A lysine on a helix of the target, a 4-hydroxybenzoyl-CoA thioesterase from Gammaproteobacteria, met the starting nanobody in three ways: through a salt bridge, a hydrogen bond and nonpolar packing. Nearby, a target strand offered its backbone for pairing.

Target sequence: MARTDDWDIDTPFVTRFVVGEAHIDRLNHMNNAVYLSFLEKVAWQHTEALGIGWQSYVDLDAACVVHRHELDYLIPAYLGDELDVATWIEENDGRLAMWRGFQMRRVADGRTIFRARTHYVTVKLSNGRPRRMPQMFVDAYRPAVAKAQ

Starting nanobody (VHH): QVQLVESGGGLVQAGGSLRLSCAASGLTLSTATMAWFRRAPGKEREFVAAIIWDRGSTYYADSVKGRFTISRDHAKNTVSLQMNSLRPEDTAVYYCAANRSRFFLIPVSARGVDYWGQGTRVTVSA

Predicted starting complex, target first:
């Protein structure tokens, strides 16, 4: 029985996808840009599960936008692979910025194939300029508890 | 407002066939992956089949490969699931599902679904 890699934190938000033909490049691996598409989808799904939706952005004139991605490609993904894509809030300064963590595991063998961190800054939805993070975001985007060593 | 409306459920004997249909409205189908999930009594929703609307590429759970066929009809904005060689373990409420993404994401877990239909019951008797 193959051993499943642990998640980096205890209870991440996890969604499962399958790698399809549209995701594969000429080298027969999942295209490097497709990983970001999974991250963006799962991040938004998690945000909605935390109680923040598009209407919240509109009502508060606030959004979290990506400033930086840090991506580690560990094992290539292939056509037909099922991937568990996990996310959690890693850090939130309570004023402007937060970080998300991400980890992808391949379902067939439980191996971690990819890790990422994404840095977000809070901006006004109406004009894209930086603004103070609304209390709703501070309260919802709470850092996950790290696993005990 | 997105609406997914299933039809075609019913009672059928083992070995028989049934065809489910899902009418989609309020959704830009060119960027959608359409899917069927099912929930058997006492179990969680599980993936059955998916089709990328624009490309027609299909994906199936191992338990239904060779027996079920998902298809789409561009003129009617419908997705169908042809279910052949039905078994009692196929008894479930079947849900039409959609994921909307320009990157053609293929959700195989319930959390990956953006929109759900109300479900249609399929009962396969021994």
């Amino acid at each position: 029985m193959a051993r499943t890699d642990d998640w980096d934190i205890d209870t991440p938000f996890v969604t499962r996808f399958v790698v399809g033909e549209a995701h594969i490049d000429r080298l027969n691996h999942m295209n490097n840009a497709v990983y970001l598409s999974f991250l963006e989808k799962v991040a938004w799904q998690h945000t909605e599960a935390l109680g923040i939706g598009w209407q919240s952005y509109v009502d508060l004139d606030a959004a979290c936008v990506v400033h930086r991605h840090e991506l580690d490609y560990l094992i290539p993904a292939y056509l037909g692979d099922e991937l568990d894509v996990a996310t959690w809030i890693e850090e939130n300064d309570g004023r402007l910025a937060m970080w998300r963590g991400f980890q992808m595991r391949r379902v067939a063998d439980g191996r971690t194939i990819f890790r990422a961190r994404t840095h977000y800054v809070t901006v006004k939805l109406s004009n894209g300029r930086p603004r103070r993070m609304p209390q709703m975001f501070v309260d919802a985007y709470r850092p996950a508890v790290a696993k005990a060593q | 407002q997105v609406q997914l409306v299933e039809s075609g459920g019913g009672l059928v004997q083992a070995g028989g066939s049934l065809r489910l249909s899902c009418a989609a409205s309020g959704l830009t189908l060119s960027t959608a992956t359409m899917a069927w999930f099912r929930r058997a009594p006492g179990k969680e929703r599980e993936f059955v089949a998916a089709i990328i609307w624009d490309r027609g590429s299909t994906y199936y759970a191992d338990s239904v490969k060779g027996r079920f066929t998902i298809s789409r009809d561009h003129a009617k904005n419908t997705v169908s699931l042809q279910m052949n060689s039905l078994r009692p373990e196929d008894t479930a409420v079947y849900y039409c599902a959609a994921n909307r993404s320009r990157f053609f994401l293929i959700p195989v877990s319930a959390r990956g679904v953006d929109y759900w239909g109300q479900g249609t019951r399929v009962t396969v008797s021994a």

All structures and binding outcomes described here were computed, not measured. Residues are numbered sequentially along each chain, without an antibody numbering scheme.

The lysine was target K41, which was contacted by R100, L105 and D114 in the binder's CDR3 loop. In the same loop, I106 and V108 paired backbone to backbone with target V18 and R16, while CDR2 lay against target G20, E21 and A22. Each design was made from the best design so far and compared with it.

With S109→Y in CDR3, predicted affinity fell. The serine had rested against target R16 and hydrogen-bonded to its backbone, whereas the tyrosine design could not be placed reliably. An aromatic ring may have been too bulky so close to the strand.

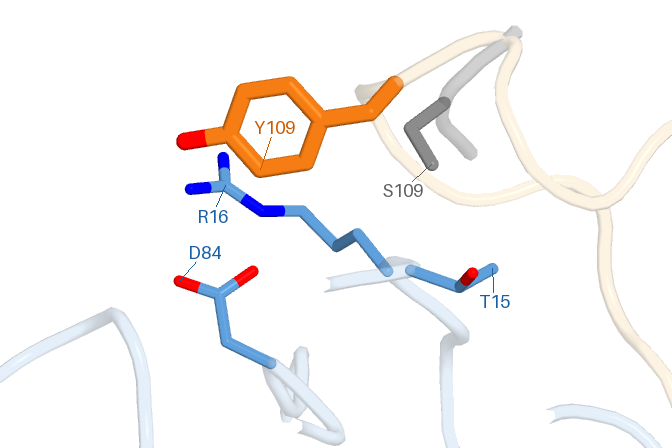
S109→Y overlaid on the earlier pose near target T15, R16 and D84, with the old side chain gray, the new one orange and target residues blue. Each close-up shows one of several predicted models, with close polar atoms joined by dashes; the description keeps to bonds found in a majority of the models.

R111→Y ranked lower than the starting design. The CDR3 arginine had packed against target F13 and T15, with hydrogen bonds to the backbone of target V14 and, through its own backbone, to target Q45. No dependable pose emerged with tyrosine, whose rigid ring perhaps fitted poorly between strand and helix.

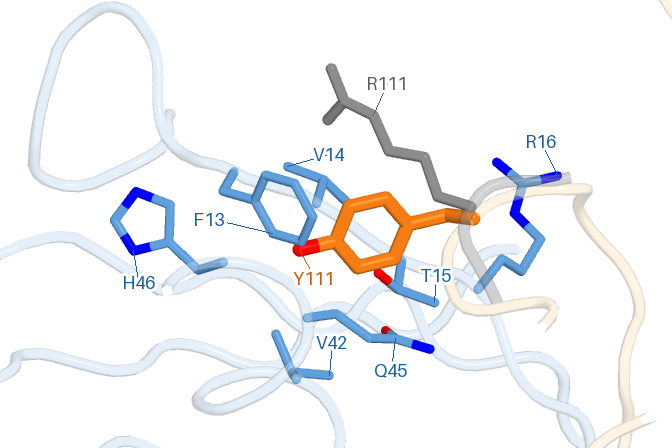
R111→Y overlaid on the earlier pose, with target F13, V14, T15 and Q45.

R100→V was computed to be favorable and was carried forward. Both residues hydrogen-bonded to target K41 through their backbone, so the contacts did not explain the gain. Removing a positive charge from this part of CDR3, near the lysine, may have helped.

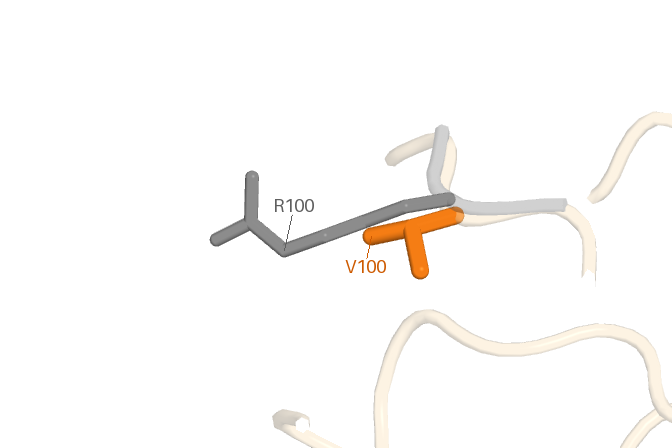
R100→V, with no target residue close enough to be drawn.

The combination N99→Y/L105→V/S109→D ranked far lower and gave no trustworthy pose. Binder N99 had only grazed target F17 and K41, L105 had nestled among target F17, F38 and K41, and S109 had bonded to the strand. Shortening the leucine could have loosened a hydrophobic cluster, but this design did not separate the three changes.

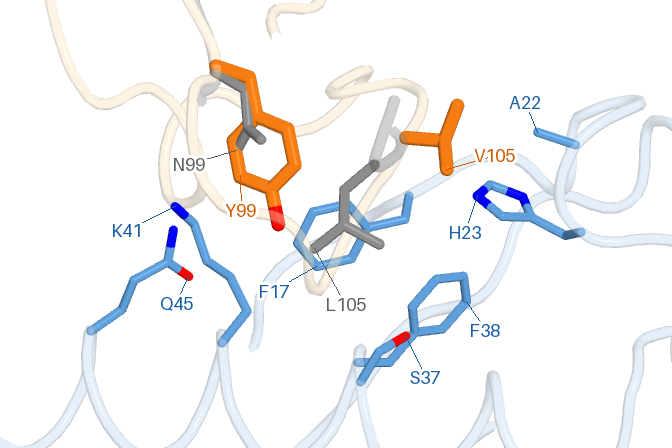
N99→Y/L105→V overlaid on the earlier pose, with target F17, F38 and K41.

Predicted affinity rose with R111→N, which joined V100 in the best design so far. Asparagine preserved the packing against target F13 and T15 and the hydrogen bonds to target V14 and Q45. The unchanged contacts left the cause open, although a short, neutral side chain might have made them at less cost in flexibility.

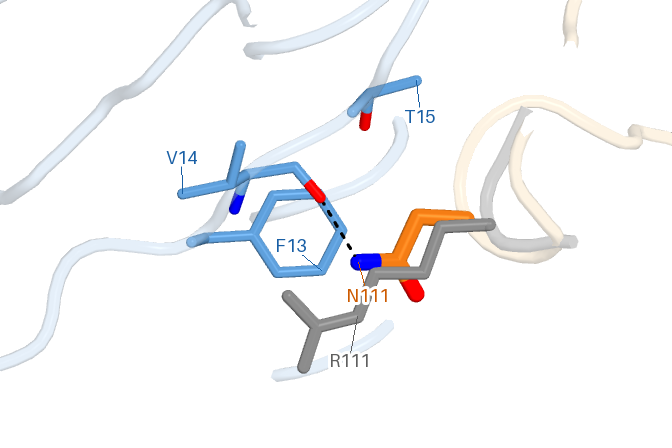
R111→N beside target F13, V14 and T15.

In CDR2, Y59→R was computed to be strongly unfavorable. By this stage the tyrosine lay against target V18, and with arginine the binder's placement became uncertain. A flexible, charged side chain was probably a poor substitute for a ring on that nonpolar surface.

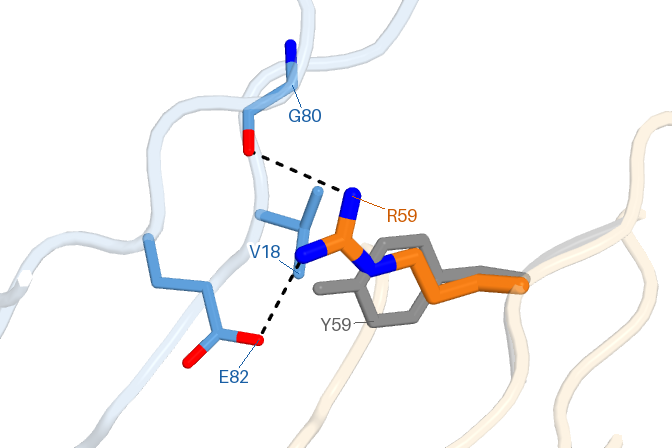
Y59→R with target V18, G80 and E82.

Y59→F ranked lower, and tyrosine stayed. Phenylalanine still packed against target V18, so that contact did not account for the loss. The comparison suggested a role for the hydroxyl group, possibly involving the nearby target glutamates.

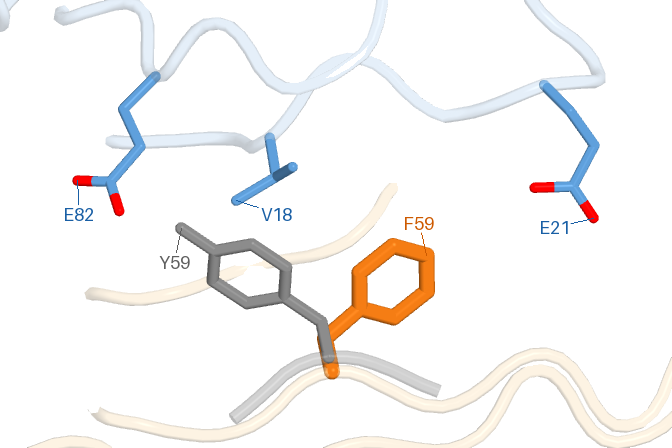
Y59→F with target V18, E21 and E82.

N111→D made predicted affinity fall sharply. Asparagine had contacted target F13, V14, T15 and Q45, but the aspartate design had no reliable pose. Because the two side chains are nearly the same size, the likely cause was the added negative charge or the loss of the amide as a hydrogen-bond donor.

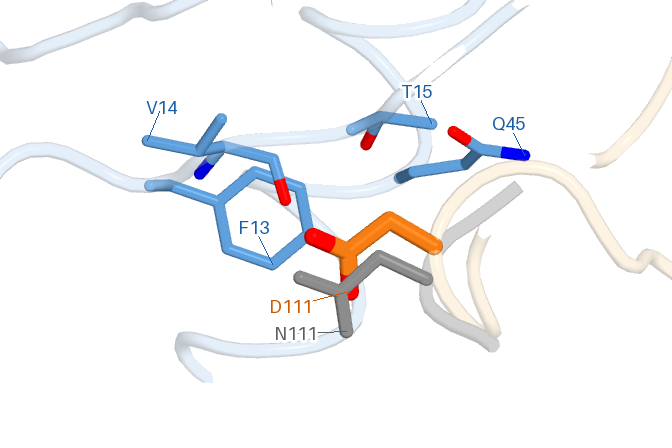
N111→D overlaid on the earlier pose, with target F13, V14, T15 and Q45.

The CDR3 change I106→V was computed to be unfavorable. Valine kept both the backbone pairing and the packing with target V18, so no lost contact explained the result. With one carbon fewer, it may have covered that surface less completely.

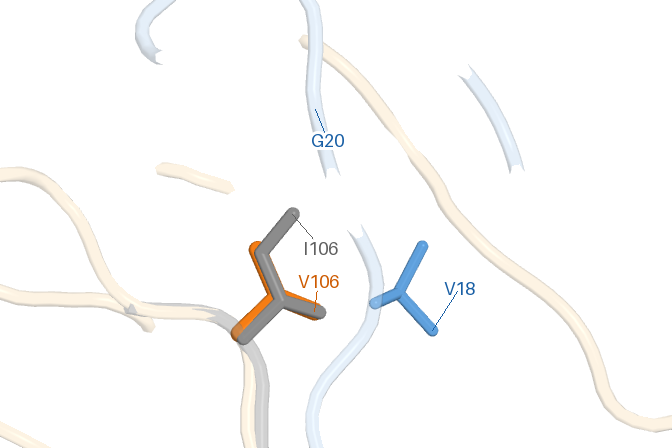
I106→V beside target V18 and G20.

For Y59→P/I106→T/S109→M, predicted affinity fell steeply, and the complex could not be modelled with confidence. Binder Y59 and I106 had both leaned on target V18, and S109 on target R16. Losing a ring, making a nonpolar contact polar and enlarging a small residue could each have contributed.

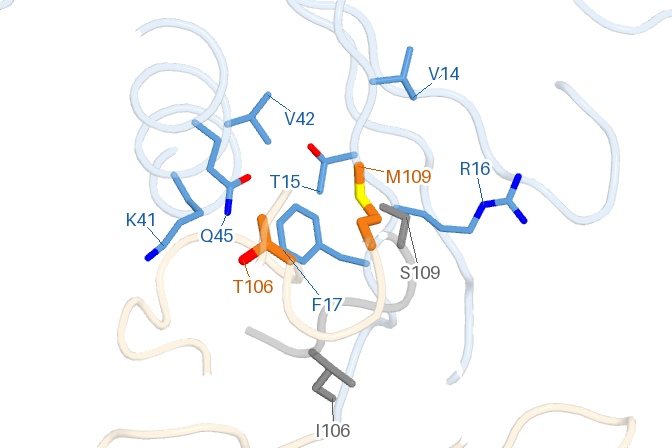
I106→T/S109→M overlaid on the earlier pose, with target T15, R16, F17 and K41.

G112→T ranked far lower. This CDR3 glycine had hydrogen-bonded through its backbone to target Q45, and its replacement left no convincing pose. A branched side chain may have crowded the interface or disfavored a backbone shape that glycine adopts easily.

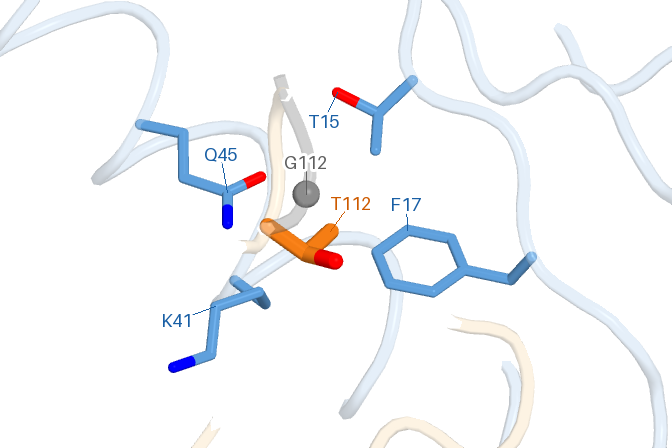
G112→T overlaid on the earlier pose, with target T15, F17, K41 and Q45.

N99→S ranked higher and was kept. Where asparagine had merely brushed target F17, K41 and Q45, serine formed a hydrogen bond to K41. Binder D114 also gained a hydrogen bond to target Q45. The shorter side chain apparently placed its oxygen where the lysine could use it.

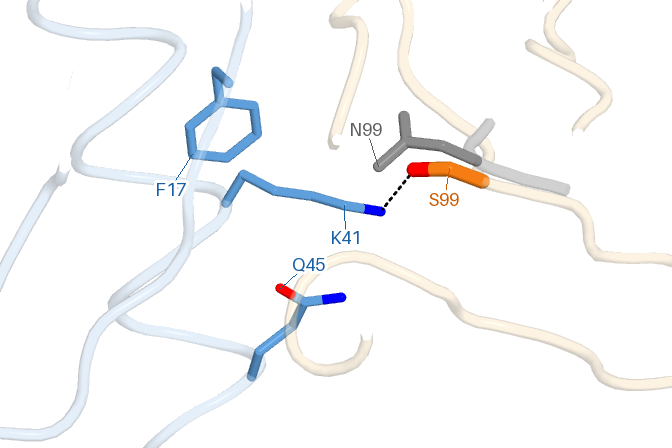
N99→S with target F17, K41 and Q45.

N111→Y was computed to be highly unfavorable. The asparagine's contacts with target F13, V14, T15 and Q45 gave way to an uncertain pose. Tyrosine had now ranked below both arginine and asparagine here, consistent with a site ill suited to a broad, rigid ring.

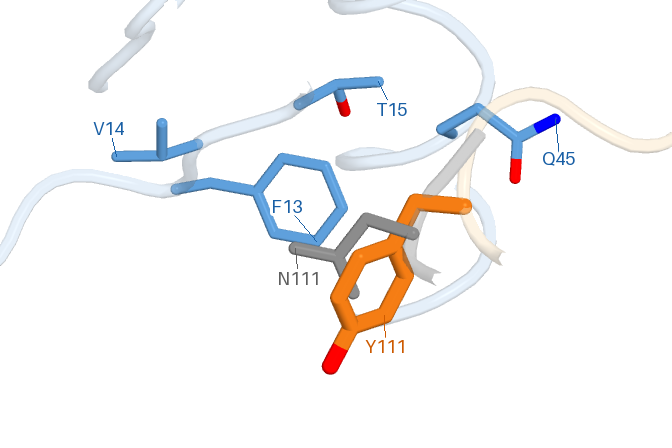
N111→Y with target F13, V14, T15 and Q45.

A large fall in predicted affinity followed G112→L. Glycine had made its backbone bond to target Q45, while the leucine design could not be positioned reliably. Since polar threonine and nonpolar leucine both fared badly, the difficulty probably lay in space or backbone geometry.

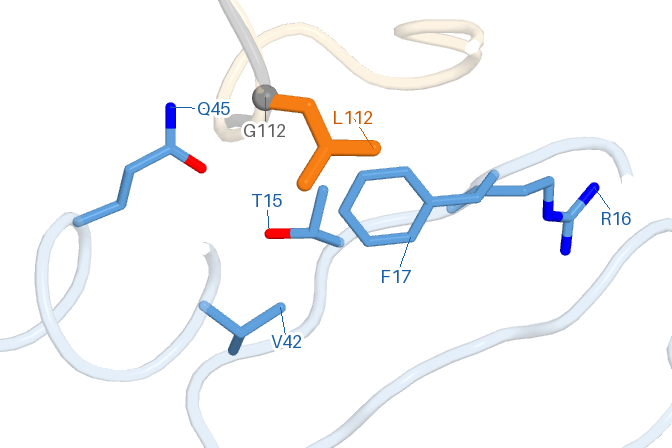
G112→L overlaid on the earlier pose, with target T15, F17, V42 and Q45.

S109→D left predicted affinity about the same, and serine was retained. Aspartate kept the packing against target R16 and the bond to its backbone, and added contact with target T15. This tolerance suggested that the earlier loss with N99→Y/L105→V/S109→D came mainly from one or both of the other changes, although the surrounding sequence had since changed.

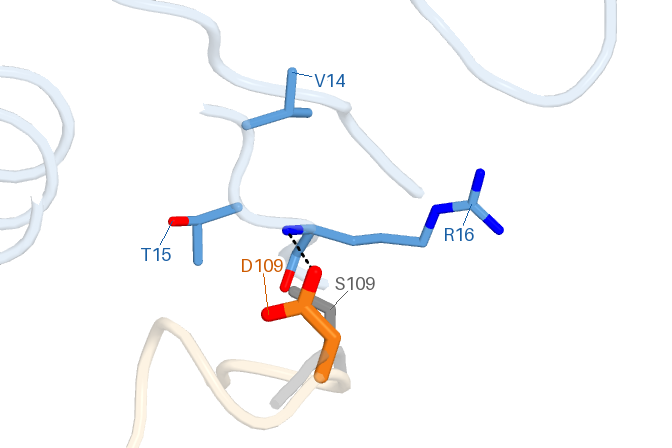
S109→D beside target V14, T15 and R16.

With S57→N/F103→H/F104→G, predicted affinity rose, and all three changes were kept. In CDR2, N57 hydrogen-bonded to target E21, which serine had scarcely reached. In CDR3, H103 kept the packing against target S37 and added a hydrogen bond to it, along with packing against target V34. Binder G104 gave up the phenylalanine's contact with target A22, but positions 103 and 104 both retained their backbone bonds to target H23. Elsewhere, binder R102 gained packing and a salt bridge with target E40, while binder D114 lost its bond to target Q45. The new polar contacts plausibly outweighed the losses, though no single change could be credited.

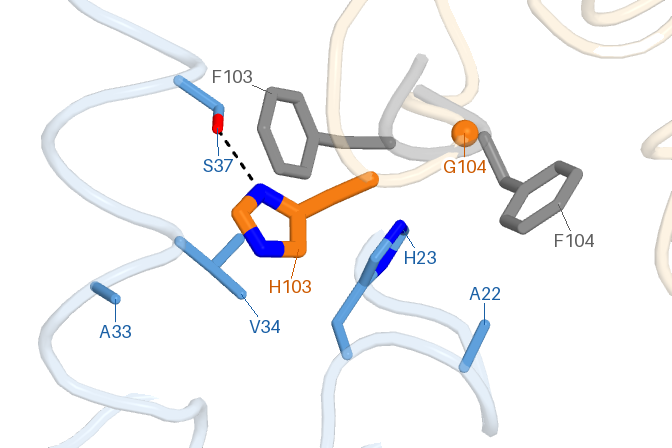
F103→H/F104→G with target A22, H23, V34 and S37.

This design was the best overall. It carried S57→N/N99→S/R100→V/F103→H/F104→G/R111→N, ranked far higher than the start and had a confidently predicted interface.

Final nanobody: QVQLVESGGGLVQAGGSLRLSCAASGLTLSTATMAWFRRAPGKEREFVAAIIWDRGNTYYADSVKGRFTISRDHAKNTVSLQMNSLRPEDTAVYYCAASVSRHGLIPVSANGVDYWGQGTRVTVSA

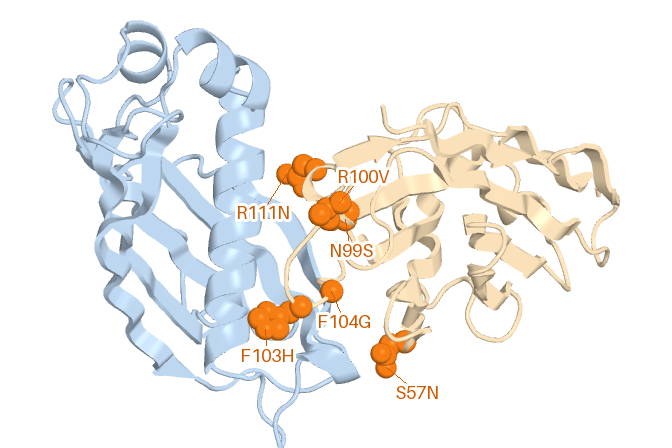
The whole final complex, with the target pale blue, the binder pale orange and the side chains that differ from the start as orange spheres.

The predictions favored a binder whose CDR3 paired with the target strand and covered the nonpolar surface beside it. Binder I106 and V108 supplied the backbone pairing, L105 and P107 packed around target F17, and isoleucine was preferred to valine at 106. Farther along the loop, the favored residues were compact: serine or aspartate at 109, neutral asparagine at 111 and glycine at 112. Target K41 was best met by a small hydrogen-bonding side chain at binder position 99 and valine in place of arginine at 100, alongside the salt bridge from D114.

In CDR2, the predictions favored tyrosine at 59, which in the final complex lay against target V18 and hydrogen-bonded to target E82. Binder N57, H103 and G104 were favored as a set, facing target E21, S37 and H23. The changes to avoid, as computed, were tyrosine at 109 or 111, aspartate at 111, arginine or phenylalanine at 59, and added bulk at 112.